The target is Catechol O-methyltransferase domain-containing protein 1, from Platyhelminthes.

Target sequence: MMASSDQMQFLSHLVYMLQAKKTLDIGTYTGYSALTIGNVLPADGKVYAIDITNEYLQEFCKPAWEMDKVSTKIKFICKSALEALDELLLLEENKDSFDFAFIDADKLNYLDYYEKALSLLRPGGLIAIDNVSLYLIEYIFATDIVEFEGS

Starting binder sequence: DIEAFFEEALDNPDDYDEEDLYEFFDRALDYLRELLKEMEDEERRERILEILDHLEKIFYDAMKNNHIDKSDLIRYMPSIFRYLYNRFFINQ

Predicted starting complex, target first:
Amino acid sequence: MMASSDQMQFLSHLVYMLQAKKTLDIGTYTGYSALTIGNVLPADGKVYAIDITNEYLQEFCKPAWEMDKVSTKIKFICKSALEALDELLLLEENKDSFDFAFIDADKLNYLDYYEKALSLLRPGGLIAIDNVSLYLIEYIFATDIVEFEGS
Amino acid sequence: DIEAFFEEALDNPDDYDEEDLYEFFDRALDYLRELLKEMEDEERRERILEILDHLEKIFYDAMKNNHIDKSDLIRYMPSIFRYLYNRFFINQ
């Protein structure tokens, strides 16, 4: 299921208020989520857009991203999200560095996606999880921000 | 009415400072918290309360750090409140 325009508008406002720069989009599909996130990032911001298929990349994603001038902010990664997240986690610099993550992919792996994304998110980052029954808002989580205790 | 307030603020931005807007948003969230008292599902109610608390912190931090200006607050707060209300209380 693709995220609704109301849902993505809501999330984009949160991303803007968070002052996010480094973001993760798991389940890019036709590119609408990556587009919406990219539109509220600063010029040096990044969306790591992950999808197992590039079927929609040329016809839908790239034209839309180019029209709104966010293409330079989006890094499309065509592989399974588990593989992509594991590869990101191999680089120590990526741990605790992401500001926002959006998960809208196959429901079977959501727990794994969630746990790996939490390792990439900085303290105080925001994760949003979408599923068929639209639990996203009810499951918005923040990472722990108890930074002065040596978390 | 919450939406009427934000529409009036958009038309008359100089009539409101940032503390006025924060206070109103906080009262709007309190309205949602009052509605949650009617929710029978305790686990769902507690989860939504956590979400509301977290959103309030994000909003406060954004204002405190001067990351968003007054016009952004007026523009974004109604859409946030409308989505939350529709999501949690209309479209169960």
């Amino acid at each position: 299921m693709m995220a609704s325009s109301d849902q993505m508008q809501f999330l984009s406002h949160l991303v803007y208020m968070l002052q996010a720069k480094k973001t993760l989009d798991i389940g890019t599909y036709t590119g609408y989520s990556a587009l919406t996130i990219g539109n509220v990032l600063p010029a040096d911001g990044k969306v790591y857009a992950i999808d197992i298929t590039n079927e929609y990349l040329q016809e839908f994603c790239k034209p839309a991203w180019e029209m709104d001038k966010v293409s330079t902010k989006i890094k499309f990664i065509c592989k399974s999200a588990l593989e992509a997240l594991d590869e990101l986690l191999l680089l120590e610099e990526n741990k605790d560095s992401f500001d926002f993550a959006f998960i809208d992919a196959d429901k079977l792996n959501y727990l794994d996606y969630y746990e790996k994304a939490l390792s990439l998110l900085r303290p105080g980052g925001l994760i949003a999880i979408d599923n068929v029954s639209l639990y996203l808002i009810e499951y918005i989580f923040a990472t722990d921000i108890v930074e002065f205790e040596g978390s | 009415d919450i939406e009427a307030f934000f529409e009036e603020a958009l038309d008359n931005p100089d009539d409101y400072d940032e503390e006025d807007l924060y206070e109103f948003f906080d009262r709007a969230l309190d309205y949602l918290r009052e509605l949650l008292k009617e929710m029978e599902d305790e686990e769902r109610r507690e989860r939504i309360l956590e979400i509301l608390d977290h959103l309030e912190k994000i909003f406060y931090d954004a204002m405190k750090n001067n990351h968003i200006d007054k016009s952004d607050l007026i523009r974004y707060m109604p859409s946030i409140f409308r989505y939350l209300y529709n999501r949690f209380f209309i479209n169960q």

All structures and binding effects described here are computed predictions, and none has been measured.

The first step is His54Tyr, in the binder's third helix, where the histidine only grazes the target's Ile140 and Ala142. Swapping in tyrosine is predicted to give a stronger binder. The new ring rests against target Leu126 and Phe141, and the side chain hydrogen-bonds to the backbone of Gly124. Tyrosine probably suits the spot because it offers a hydrophobic face and a hydroxyl that reaches farther than histidine's polar atoms. The change is carried forward.

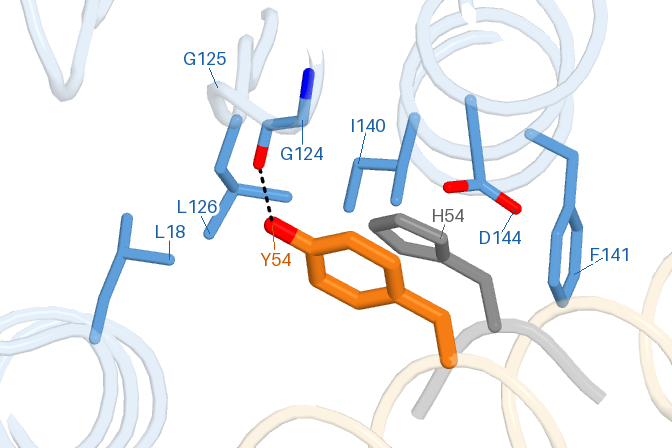
His54Tyr near target Gly124, Leu126 and Phe141, with the old side chain in gray, the new one in orange and the target's residues in blue. Throughout, dashed lines are the polar contacts of just the one model drawn; a bond that most other predictions lack is treated as absent in the text.

Glu50, a turn earlier in the same helix, lies against the target's Phe141 and Ile145. Consider Glu50Ser, which tends to leave predicted binding alone. The short serine has no lasting contact with the target, which suggests that the glutamate's packing contributes little. The running best keeps Glu50.

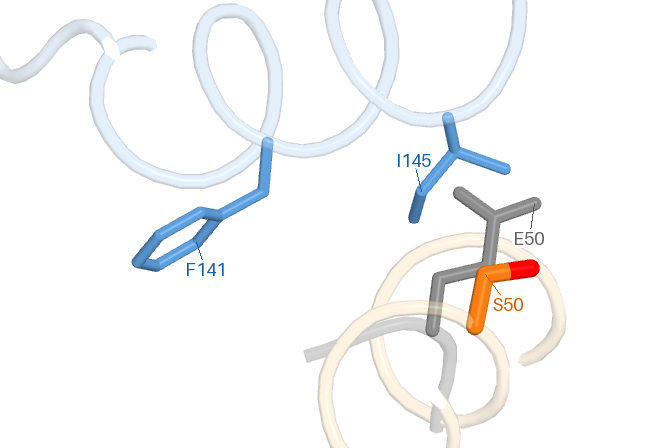
Glu50Ser beside target Phe141 and Ile145.

Next is Ile58Leu, also in helix 3, where the isoleucine brushes Leu14, Met17 and Leu18 of the target. With the running best as the baseline, the change keeps predicted affinity about level. Leucine settles more firmly against those same residues. Elsewhere, binder His67 picks up target Met17 and binder Arg87 hydrogen-bonds to the backbone of target Leu134, while binder Ile51 loses target Phe141. The gains and the loss may offset each other, and either isomer seems to fit this hydrophobic patch. Ile58 stays.

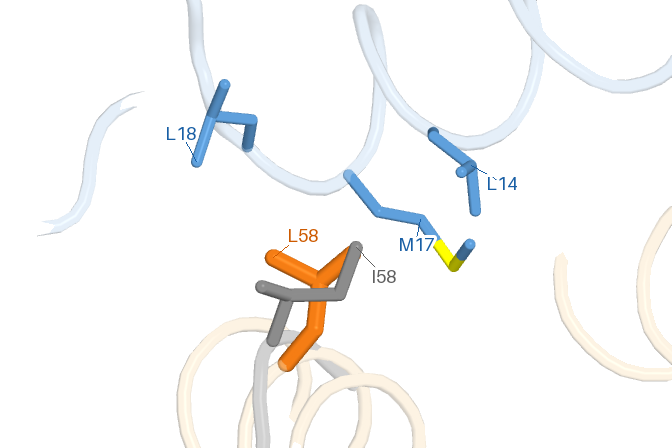
Ile58Leu with target Leu14, Met17 and Leu18.

Arg47Met replaces a helix 3 arginine that leans on the target's Glu138. The variant's predicted affinity sinks far below the running best. No reliable bound arrangement emerges, so there are no new contacts to read. One plausible reason is that methionine keeps much of the length but drops the positive charge that complements the glutamate. Arg47 is retained.

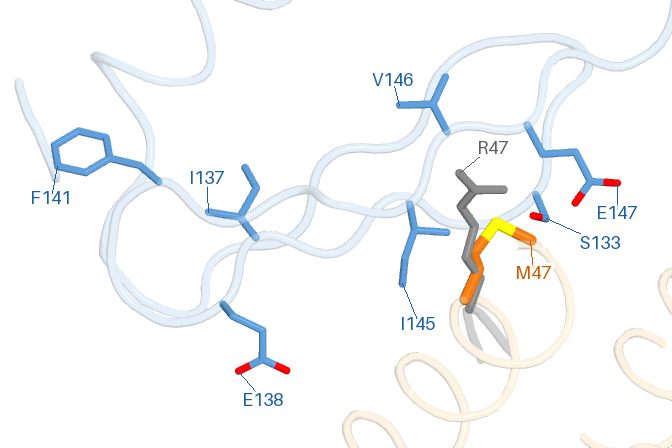
Arg47Met with target Ile137, Glu138 and Phe141.

The binder is next changed by Ile51Phe, at a helix 3 position that touches the target's Phe141. What follows for predicted binding is an improvement. The phenylalanine packs against target Phe10 instead, and binder His67 gains a backbone hydrogen bond to target Tyr16. The larger side chain likely reaches across to the target's helix and makes a favorable pairing of aromatic rings. Phe51 joins Tyr54 in the running best.

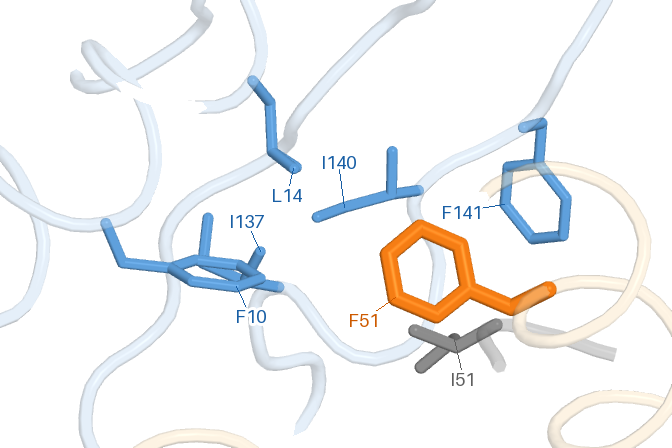
Ile51Phe among target Phe10, Leu14 and Phe141.

Lys57, in helix 3, has no persistent contact with the target. Swapping in Lys57Arg should leave an equally good binder, according to the prediction. Arginine finds no partner either, as one might expect when one long, positive side chain replaces another outside the contact surface. The running best is unchanged.

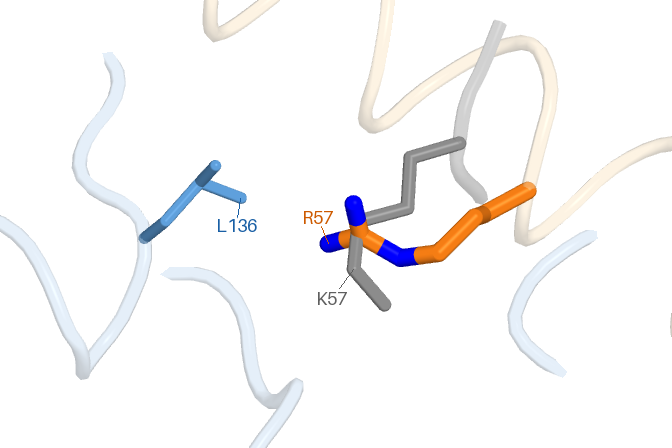
Lys57Arg, shown with target Leu136.

In helix 4, Tyr76 lies against the target's His13 and Tyr16. Consider Tyr76Thr, which tends to improve computed binding. Threonine keeps the His13 contact and gives up Tyr16, while binder Tyr83 gains packing against target Asp6. Removing a bulky ring may let helix 4 seat more comfortably along the target's helix, although the contacts alone do not establish that. Thr76 is carried forward.

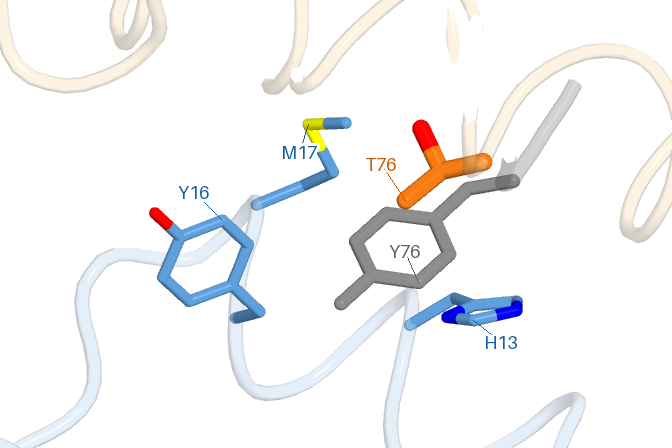
Tyr76Thr facing target His13, Tyr16 and Met17.

Ala62Lys alters a small residue late in helix 3 that lightly touches target Met17 and Gln19. With the running best as the baseline, it lowers predicted affinity sharply. The variant has no dependable modelled position on the target. A long, charged side chain is probably hard to accommodate where the binder closes around Met17, whereas a methyl group takes little room. Ala62 stays.

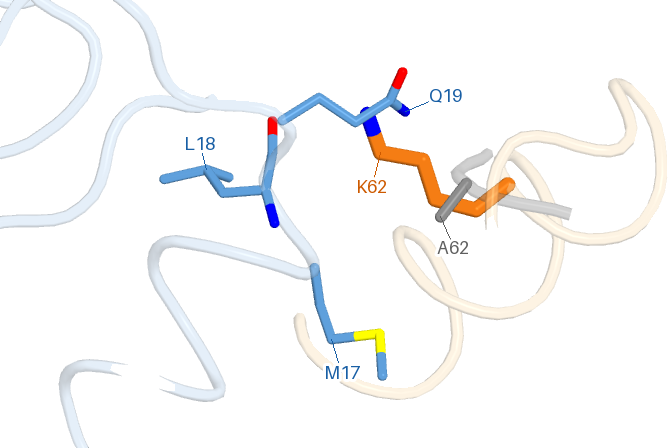
Ala62Lys near target Met17, Leu18 and Gln19, with the variant laid onto the earlier design's pose.

Asp30Pro falls in helix 2, where the aspartate makes no steady contact with the target. This variant's predicted affinity drops below the running best. Proline does not touch the target either, yet the binder docks in a different way. Proline lacks the backbone NH needed for helical hydrogen bonding, so it may distort the scaffold that positions the binding helices. The change is dropped.

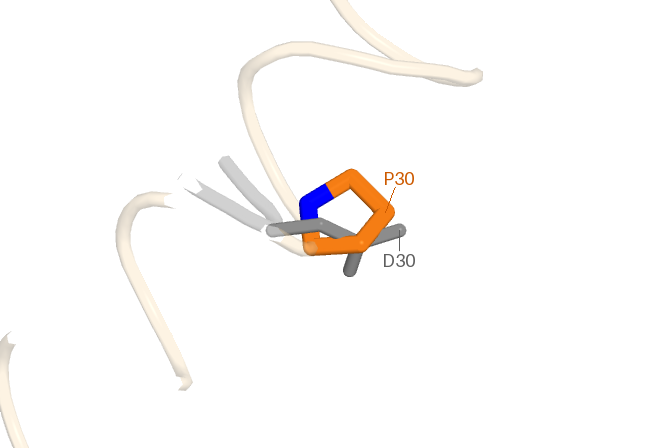
Asp30Pro, with the old binder laid onto the new pose and no target residue close enough to draw.

The binder is then changed by Arg87Ala, in helix 4, where the arginine currently has no consistent target partner. What follows is a large predicted impairment. Alanine makes no contact, and the binder shifts: its Tyr54 stops packing on target Gly124, its Phe59 leaves target Met17, and its His67 loses the hydrogen bond to the target's Tyr16 backbone. The arginine may help orient the binder through its charge or reach, but its own contacts do not explain the effect. Arg87 remains.

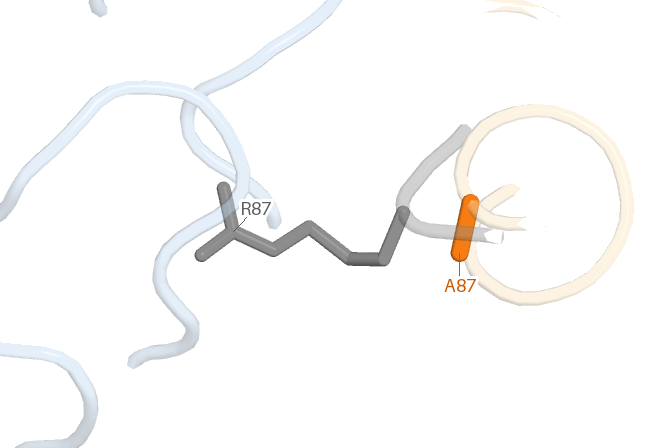
Arg87Ala, with the old binder laid onto the new pose and no target residue near enough to show.

Ile58Tyr returns to the helix 3 isoleucine, which now packs against the target's Met17. Swapping in tyrosine is predicted to leave a much weaker binder. No trustworthy complex is modelled. Since leucine is tolerated here, the likely problem is a large, rigid ring with a polar tip in a space suited to a medium aliphatic side chain. Ile58 is kept.

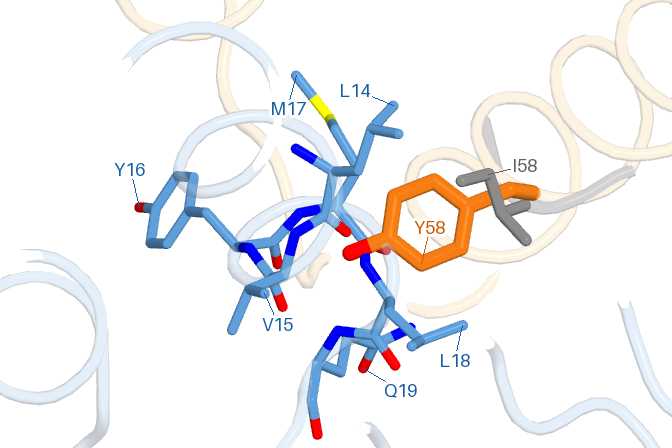
Ile58Tyr near target Leu14, Met17 and Leu18, with the variant laid onto the earlier design's pose.

Arg87 in helix 4 still has no regular contact with the target. Consider Arg87Tyr, which tends to worsen predicted binding. The tyrosine packs on target Leu136, and the binder's Asn65 and Leu73 gain contacts with target Gln19 and Met17, respectively. However, binder His67 loses its hold on target Tyr16 and Gln19, and binder Asp72 loses its hydrogen bond to Tyr16. The setback is smaller than with alanine, so bulk may replace part of what arginine supplies, though apparently not all of it. The arginine stays.

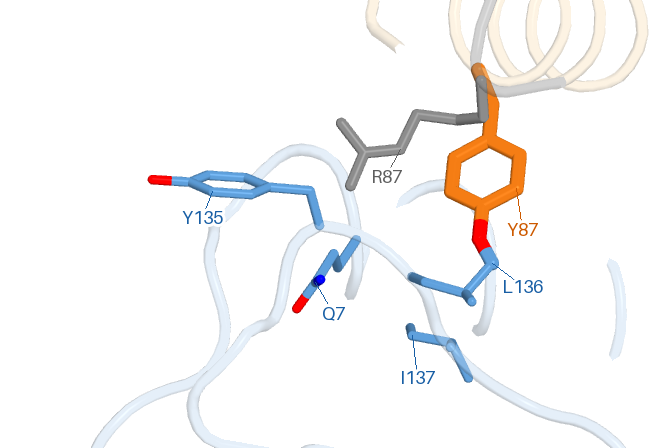
Arg87Tyr beside target Tyr135, Leu136 and Ile137.

The next step combines Glu43Arg and Ala62Lys, both in helix 3. Glu43 has no stable target contact, and Ala62 just reaches target Met17 and Gln19. With the running best as the baseline, the pair greatly lowers predicted affinity. Arg43 remains unengaged. Lys62 packs against target Tyr16, Met17 and Gln19 and hydrogen-bonds to the Tyr16 backbone, while binder His67 loses its own bond to that backbone. Lys62 also fares badly alone, making it the likelier cause, and its added contacts may come at the cost of crowding. Neither change is kept.

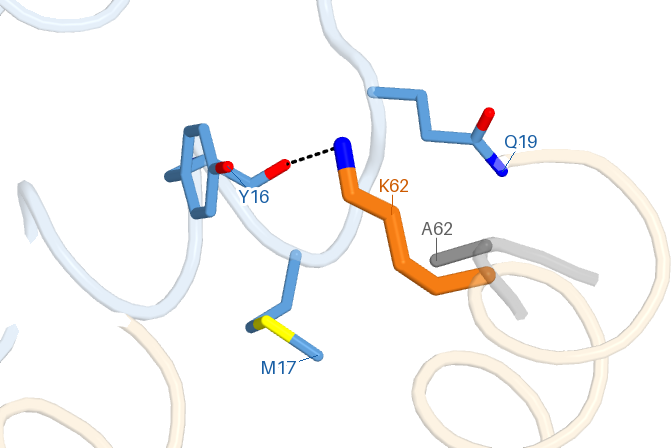
Ala62Lys with target Tyr16, Met17 and Gln19.

Ser79Glu changes a helix 4 serine that hydrogen-bonds to the target's His13. The variant's predicted affinity stays about level with the running best. Glutamate preserves the hydrogen bond and also packs against the histidine. The binder shifts, bringing its Ile68 onto target Gln19 and breaking the bond from its His67 to the target's Tyr16 backbone. Either polar residue appears able to serve His13, and Ser79 is retained.

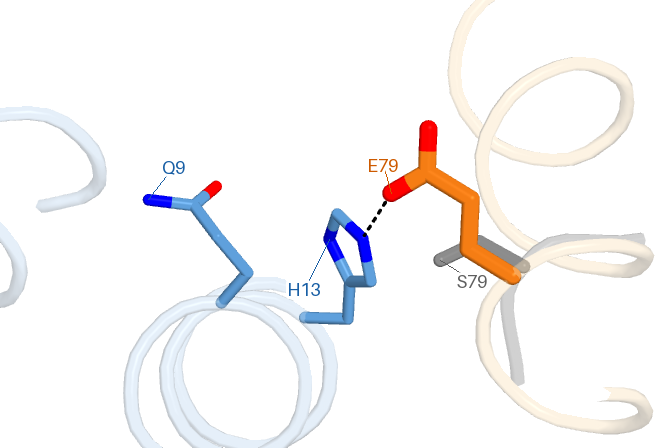
Ser79Glu near target Gln9 and His13.

Now the binder is changed by Lys57Arg and Leu84Met together. Lys57 in helix 3 has no steady partner, while Leu84 in helix 4 rests on target Phe10. What follows for predicted binding is enhancement. Arg57 stays clear of the target, and Met84 keeps the Phe10 contact. Binder Asn65 and Ile68 gain target Gln19 and binder Leu73 gains target Tyr16, while binder His67 lets go of both. Lys57Arg alone was neutral on an earlier background, which points toward the methionine, whose flexible chain may fit the aromatic ring better. Met84 is not tested alone, however, and both changes are carried forward.

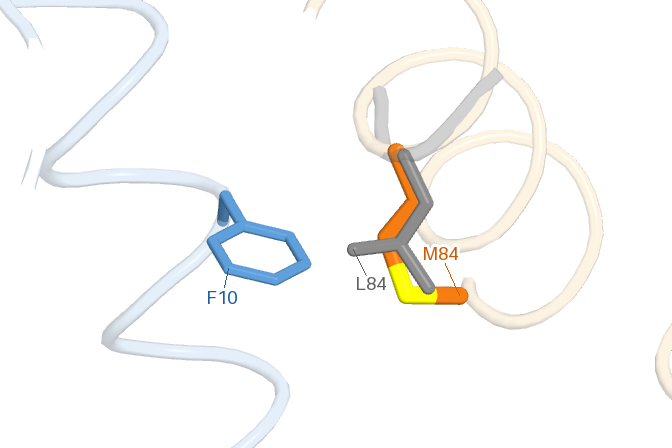
Leu84Met against target Phe10.

Phe51Ile and Arg57Leu come together in helix 3, where Phe51 packs on target Phe10 and Leu14 and Arg57 has no lasting contact. Swapping in both is expected to leave a far weaker binder. Ile51 touches target Ile140 instead, and Leu57 finds no partner. The binder moves, its Asn65 losing target Gln19 and its Leu73 losing target Tyr16. Undoing the earlier gain at position 51 probably contributes, though replacing a charged residue with a greasy one at 57 may also cost something. Phe51 and Arg57 stay.

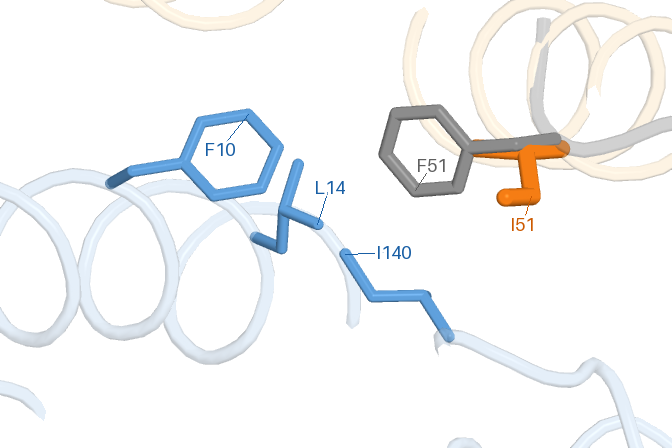
Phe51Ile with target Phe10, Leu14 and Ile140.

In helix 4, Leu73 packs against target Tyr16 and Met17, and Ser79 now only skims target His13. Consider Leu73Phe with Ser79Ala, a pairing that tends to worsen predicted binding severely. Neither new residue holds a target contact, and as the binder shifts, its Ala62 leaves target Met17 and its Ile68 leaves target Gln19. The ring may be too bulky for leucine's place, and alanine cannot hydrogen-bond through its side chain, but the two effects cannot be separated here. Both changes are discarded.

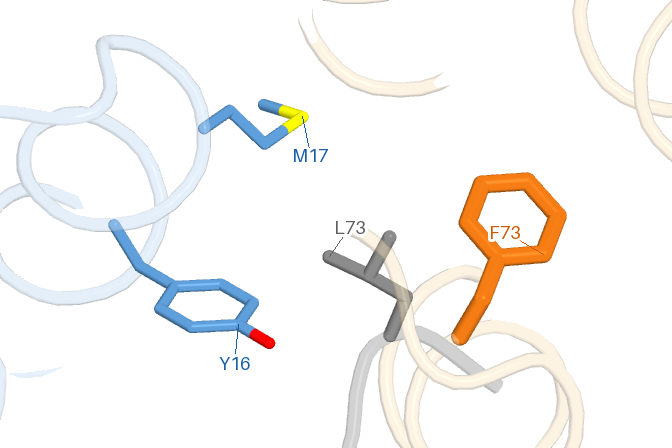
Leu73Phe near target Tyr16 and Met17.

The best design overall carries Ile51Phe, His54Tyr, Lys57Arg, Tyr76Thr and Leu84Met. It is predicted to bind far better than the starting design, with a confidently modelled interface.

Final binder sequence: DIEAFFEEALDNPDDYDEEDLYEFFDRALDYLRELLKEMEDEERRERILEFLDYLERIFYDAMKNNHIDKSDLIRTMPSIFRYMYNRFFINQ

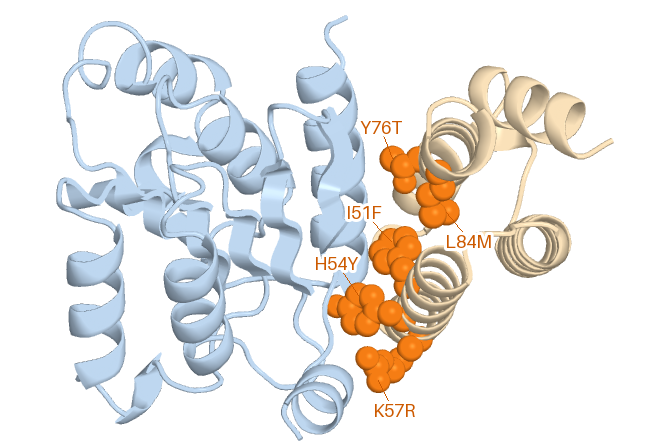
The final complex, with the target in pale blue, the binder in pale orange and the side chains that differ from the start as orange spheres.

The predictions favor a binder that lays helices 3 and 4 along the target's helix from Asp6 to Met17. Target Phe10 takes aromatic and flexible hydrophobic partners: Phe51, Ile80, Tyr83 and Met84. Target Met17 is enclosed by Leu55, Ile58, Phe59, Ala62 and Leu73, where fit seems to matter more than added bulk. Position 58 accepts isoleucine or leucine, and 62 does best left small.

Around that core, the models favor tyrosine at 54 to reach the target's Gly124 backbone and Leu126. Facing target His13, they prefer threonine to tyrosine at 76 and accept serine or glutamate at 79. Binder Asp69 and Asp72 hydrogen-bond to target Tyr16, and binder Asn65 to target Gln19. Arginine is worth keeping at 47 and at 87, the latter ending up against target Leu136.

The predictions argue against tyrosine at 58, lysine at 62, proline at 30 in helix 2, and phenylalanine at 73 combined with alanine at 79. They also caution against judging a change by its own contacts, since Tyr87 and Lys62 both touch more of the target in variants predicted to bind less well.